# Minibinder variants against interleukin-22 receptor subunit alpha-2

The starting design was a 91-residue minibinder that rested its first helix on a loop-rich surface of interleukin-22 receptor subunit alpha-2. All structures and binding changes described here were computed, not measured.

Target: LLPNHAHSPLEIVHYLPLTLPFSLYLNSPIDLRESLKVQRVEFQSFNLQSILHWLPGSAFTHNNTVYFVQYKISHGIPPLYYSFEYGQKEWTNKEECWGIYEIFCDLTNETSDVEEPYYGRVKATSAHIHTPWSMTKRFSPWLETKIGPPSISVIQSGRSIQLILQAPNSPYKDRKGRNKSLKDYYDLIYRVFIINNSQDMKRKLYEGTNEKIEMDIKPGANYCVAAEMYLFELNRSSESTEICTFKIQRNGMYI

Starting design: SKNQEYAREKLAILAIMVHKSRKALEKNGEGEEYKKLQEEIKKGFKELKEFVKENKKELKEVVKEKAKTLGVLNEELKKELEEILEIVEEE

Along helix 1, binder Ile13, Leu14 and Met17 gathered around target Ile77. Ile13 also met target Arg138, and binder Ile16 lay against target Leu143. Binder His19 hydrogen-bonded to target Glu115 and leaned on target Trp142. Salt bridges joined binder Lys20 to target Glu116, binder Lys23 to target Glu115, and binder Arg22 to target Asp187 and Glu233. In a binder loop, Val72 and Leu73 rested on target Asn235 and Phe232, respectively.

## H19F

The H19F variant's predicted affinity for the target decreased. Phenylalanine kept a ring in helix 1 but lacked the nitrogens that let histidine hydrogen-bond to target Glu115. That loss may explain the result, although the candidate could not be placed reliably on the target. The starting design remained the parent sequence.

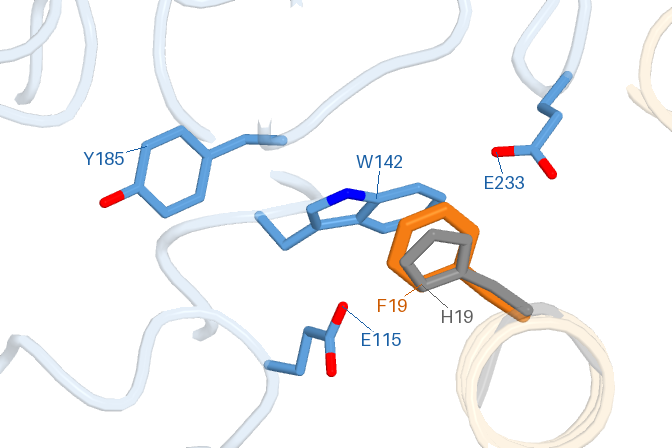
H19F is overlaid on the earlier pose near target Glu115, Trp142, Tyr185 and Glu233, with the old side chain gray, the new one orange and target residues blue. Throughout, dashed lines are the polar contacts of just the one model drawn; the description keeps to bonds found in a majority of the models.

## H19K and K20R

With H19K and K20R in place, the binder was predicted to bind more loosely. Both new side chains could in principle complement target Glu115 and Glu116, but no dependable pose emerged. Positive charge may have been a poor substitute for the His19 ring, though neither mutation was tested alone. Both were dropped.

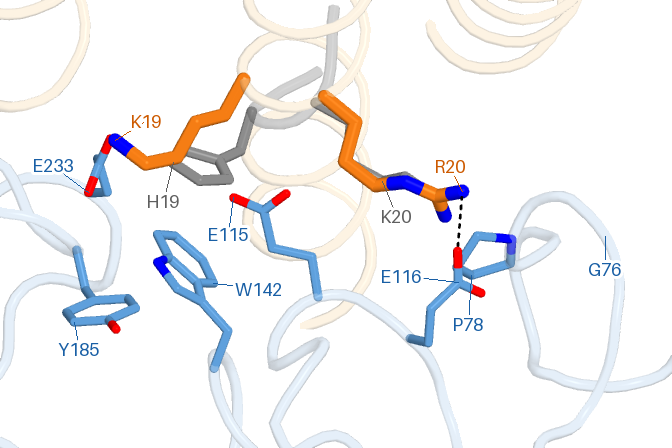
H19K and K20R are shown with target residues including Glu115, Glu116 and Trp142.

## E9D

E9D improved predicted binding. In binder helix 1, Glu9 had no stable partner, and the shorter Asp9, with the same charge, only grazed target Tyr82. So faint a contact did not explain the gain. This candidate became the parent sequence.

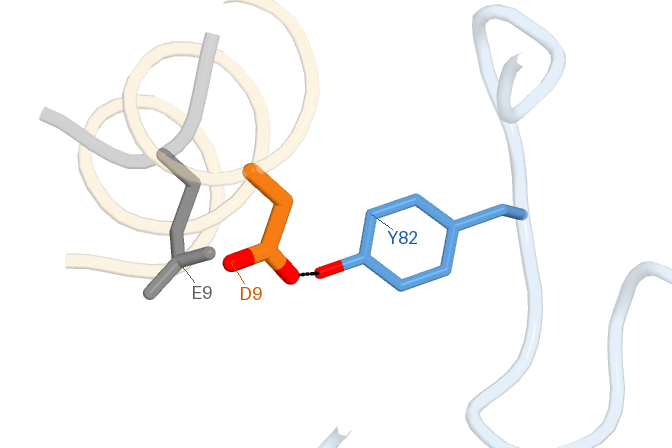
E9D is shown beside target Tyr82.

## H19N

Compared with the parent sequence, the binder carrying H19N showed a loss of predicted affinity. In that parent, His19 hydrogen-bonded to target Glu115 and Glu233 while lying against target Trp142; the candidate's placement was uncertain. Asparagine can also form hydrogen bonds, so histidine's reach and ring probably mattered as well as its polarity. His19 was kept.

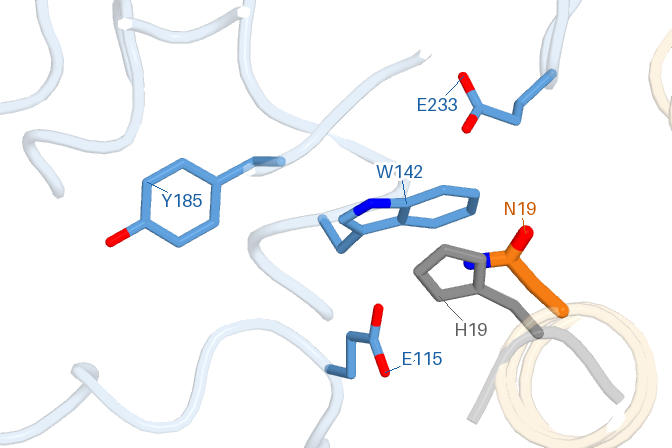
H19N is shown with target Glu115, Trp142, Tyr185 and Glu233.

## I16M and H19Y

The pairing of I16M and H19Y weakened predicted affinity. Binder Met16 met target Glu115 and Leu143, as isoleucine had. Binder Tyr19 still touched target Trp142 but lost histidine's hydrogen bonds, a plausible cause of the decline. The binder also shifted, parting its Ile13 from target Ile77. Neither mutation was retained.

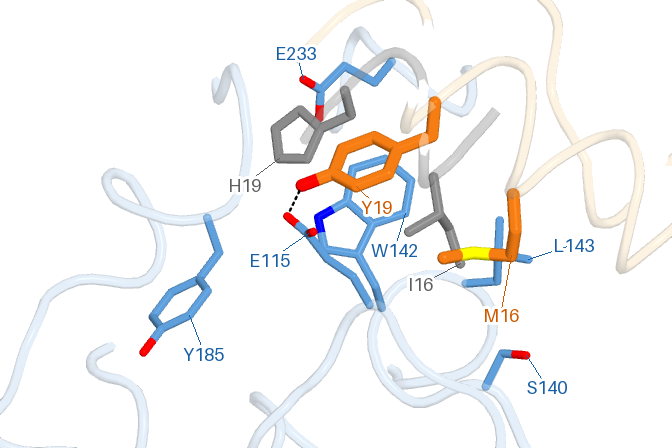
I16M and H19Y are shown with target residues including Glu115, Trp142, Leu143 and Glu233.

## L14A and V72S

The L14A and V72S variant's predicted affinity was roughly maintained. Binder Leu14 and Val72 were only lightly engaged in the parent sequence. Afterwards, Ala14 brushed target Leu80 and the Ser72 hydroxyl bonded to the backbone of target Phe232. As the pose moved, binder Asp9 gained a salt bridge to target Arg138, while binder Tyr6 left target Leu80 and binder Lys10 left target Ile77 and Pro78. Gains and losses may have cancelled, and the parent sequence stood.

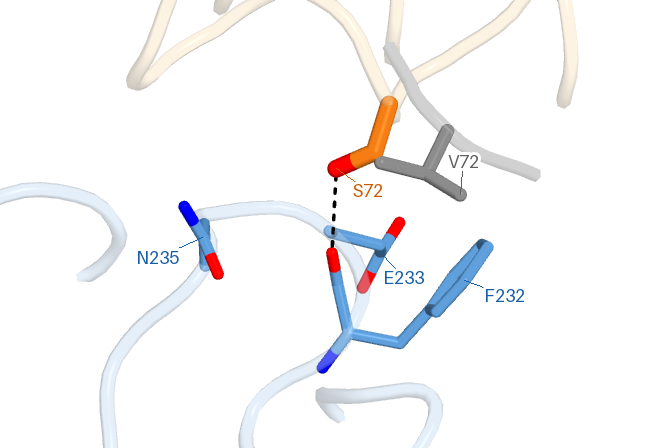
V72S is shown with target Phe232, Glu233 and Asn235.

## Y6I

Once Y6I was introduced, the binder was expected to bind about as before. Tyr6, early in helix 1, had covered target Pro78, Pro79 and Leu80 and bonded to the Leu80 backbone, whereas Ile6 made no lasting contact. Either that patch contributed little, or a new salt bridge from binder Asp9 to target Arg138 compensated. Y6I was not carried forward.

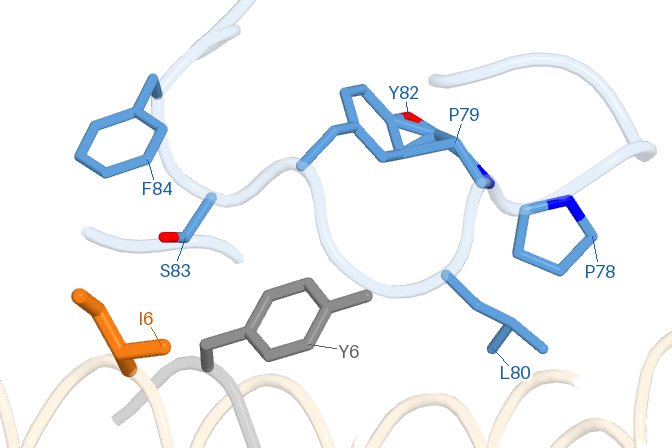
Y6I is shown with target residues including Pro78, Pro79 and Leu80.

## E47K and L73V

E47K and L73V together weakened predicted binding. In helix 2, Glu47 had skimmed target Leu80, while Lys47 settled against target Tyr81. The smaller loop residue Val73 still reached target Phe232. The pose changed, adding the bridge between binder Asp9 and target Arg138 but costing binder Tyr6 and Lys10 contacts between target Ile77 and Leu80. Neither mutation could be blamed alone, and both were discarded.

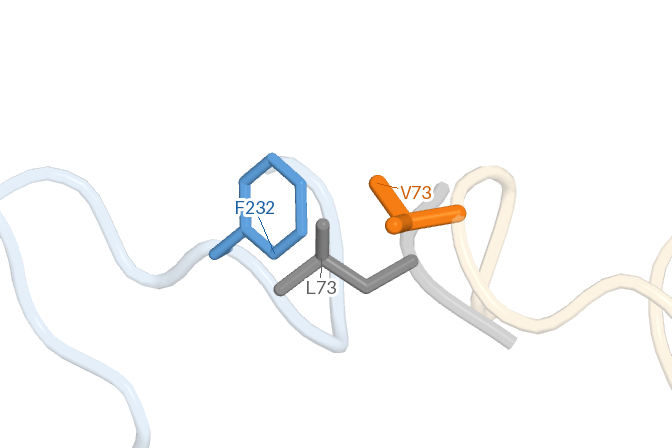
L73V is shown by target Phe232, with the old binder overlaid on the new pose.

## D9S and E47A

Relative to the parent sequence, the binder carrying D9S and E47A lost predicted affinity, and no clear binding arrangement emerged. Binder Asp9 and Glu47 had only glancing contacts with target Tyr82 and Leu80, which did not explain the drop. Serine could not make the salt bridge to target Arg138 seen in other candidates, which may have mattered. The parent sequence was unchanged.

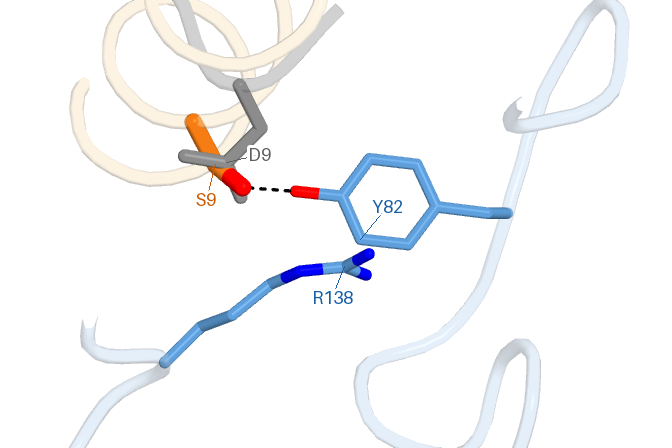
D9S is shown with target Tyr82 and Arg138.

## I16M, H19F, L59I and G71E

The combination of I16M, H19F, L59I and G71E lowered predicted affinity and gave no trustworthy pose. Binder Ile16 had touched target Glu115 and Leu143, Leu59 in helix 2 had no stable partner, and the loop's Gly71 had bonded backbone to backbone with target Glu233. H19F, already unfavorable alone, was a likely contributor, and replacing the flexible glycine may have strained the loop. None was kept.

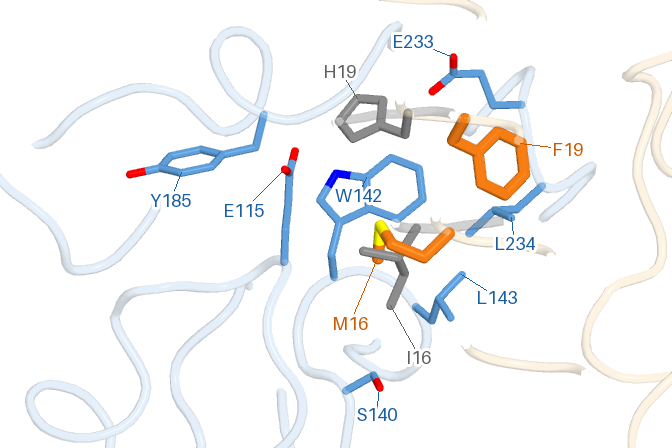
H19F and I16M are shown with target residues including Glu115, Trp142, Leu143 and Glu233.

## Y6E, I13D, E47L and K68H

The predicted affinity of the Y6E, I13D, E47L and K68H variant increased greatly. In helix 1, Ile13 had lain against target Ile77, Pro78 and Arg138. Asp13 kept the Ile77 contact and paired its negative charge with Arg138. In the shifted pose, binder Asp9 also engaged that arginine through a salt bridge and a backbone hydrogen bond, and binder Ile16 reached target Trp142.

Binder Glu6, Leu47 and His68 made no lasting contacts, so the Tyr6 patch and the backbone hydrogen bond from Lys68 to target Asn235 disappeared. Binder Lys10 and Phe51 lost contacts too. The aspartates around Arg138 plausibly outweighed these losses, although no candidate isolated I13D. All four mutations entered the parent sequence.

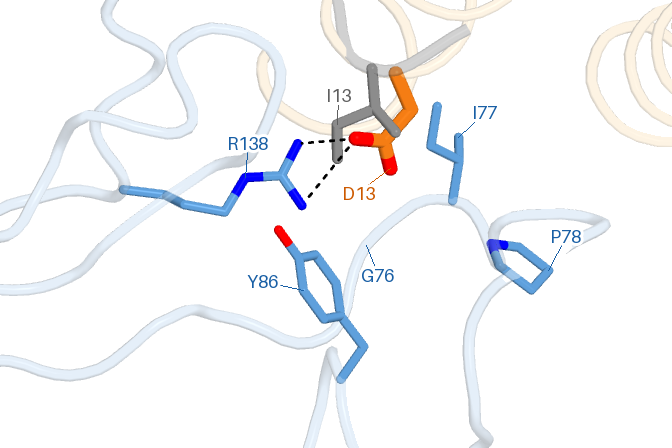
I13D is shown with target residues including Ile77, Pro78 and Arg138.

## T69Q

With T69Q added, the binder was predicted to bind much as before. Threonine and the longer glutamine each only brushed target Leu234 from helix 2, consistent with a peripheral position. Thr69 stayed.

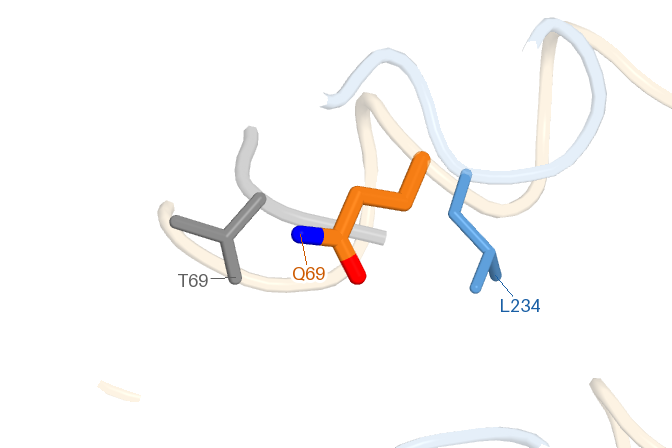
T69Q is shown by target Leu234, with the old binder overlaid on the new pose.

## D9E, H19F, L70R and V72G

D9E, H19F, L70R and V72G sharply weakened predicted binding. Binder Glu9 kept its backbone hydrogen bond to target Arg138 but lost the salt bridge. Binder Phe19 sat among target Glu115, Trp142 and Glu233 without histidine's hydrogen bonds. In the binder loop, Arg70 was as unengaged as leucine had been, and Gly72 gave up light contact with target Glu233 and Leu234. The pose also moved. Earlier single mutations pointed to positions 9 and 19 as likely contributors. The candidate was set aside.

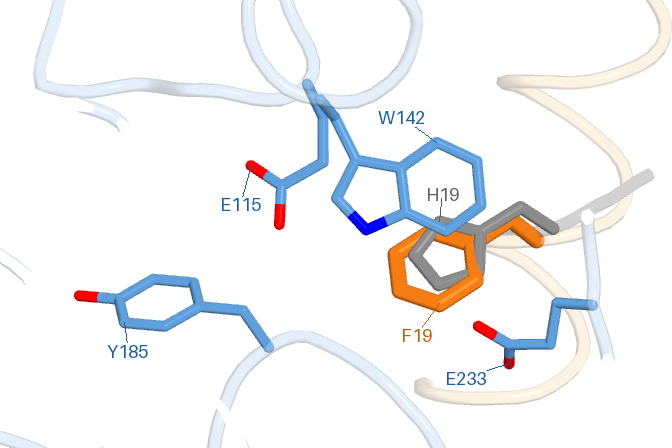
H19F is shown with target Glu115, Trp142, Tyr185 and Glu233.

## H68K and L70F

Compared with the parent sequence, the binder carrying H68K and L70F showed a gain in predicted affinity. Neither old residue had held a stable contact. Restoring Lys68 in helix 2 recovered the backbone hydrogen bond to target Asn235, while Phe70 grazed target Glu233. Binder Gly71 regained its backbone bond to Glu233, binder Arg22 met target Phe232, and binder Met17 traded target Ile77 for Pro78. A better-seated loop may explain the gain, though the mutations were not separated. Both were kept.

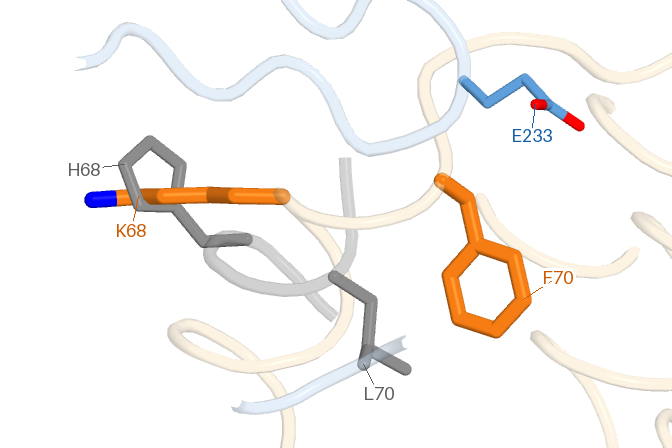
H68K and L70F are shown with target Glu233.

## The final design and what the predictions favored

That last candidate was the best overall. It differed from the start by Y6E, E9D, I13D, E47L and L70F, and was predicted to bind far better, with a confidently modelled interface.

Final design: SKNQEEARDKLADLAIMVHKSRKALEKNGEGEEYKKLQEEIKKGFKLLKEFVKENKKELKEVVKEKAKTFGVLNEELKKELEEILEIVEEE

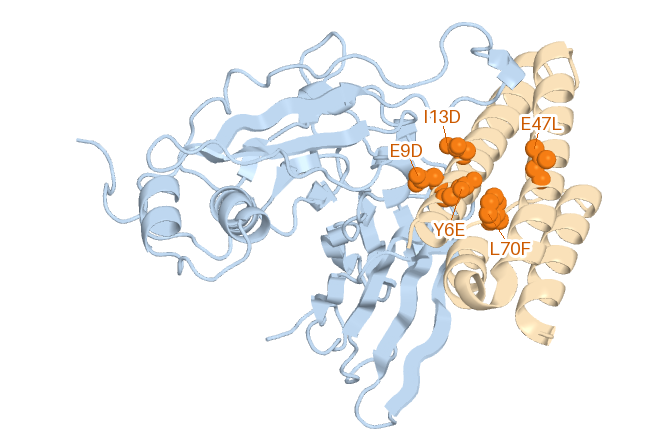
The final complex is shown with the target pale blue, the binder pale orange and side chains that differ from the start as orange spheres.

The predictions favored an interface carried by binder helix 1. Short acidic side chains at positions 9 and 13 paired with target Arg138, and nonpolar Ala15, Ile16 and Met17 covered target Leu143, Trp142 and Pro78. Basic binder residues met the target's acids: Arg8 with Glu144, Arg22 with Asp187 and Glu233, and Lys23 with Glu115. Binder His19 combined a ring against target Trp142 with hydrogen bonds to target Glu115 and Glu233. Beyond that helix, backbone bonds from binder Lys68 and Gly71 and packing by Val72 held the target stretch from Phe232 to Asn235.

Binder positions 6 and 69 tolerated the single substitutions tried. The predictions argued against lengthening Asp9 and, less certainly, against removing its charge. Most consistently, they disfavored replacing His19, since every candidate with phenylalanine, tyrosine, asparagine or lysine there fared worse.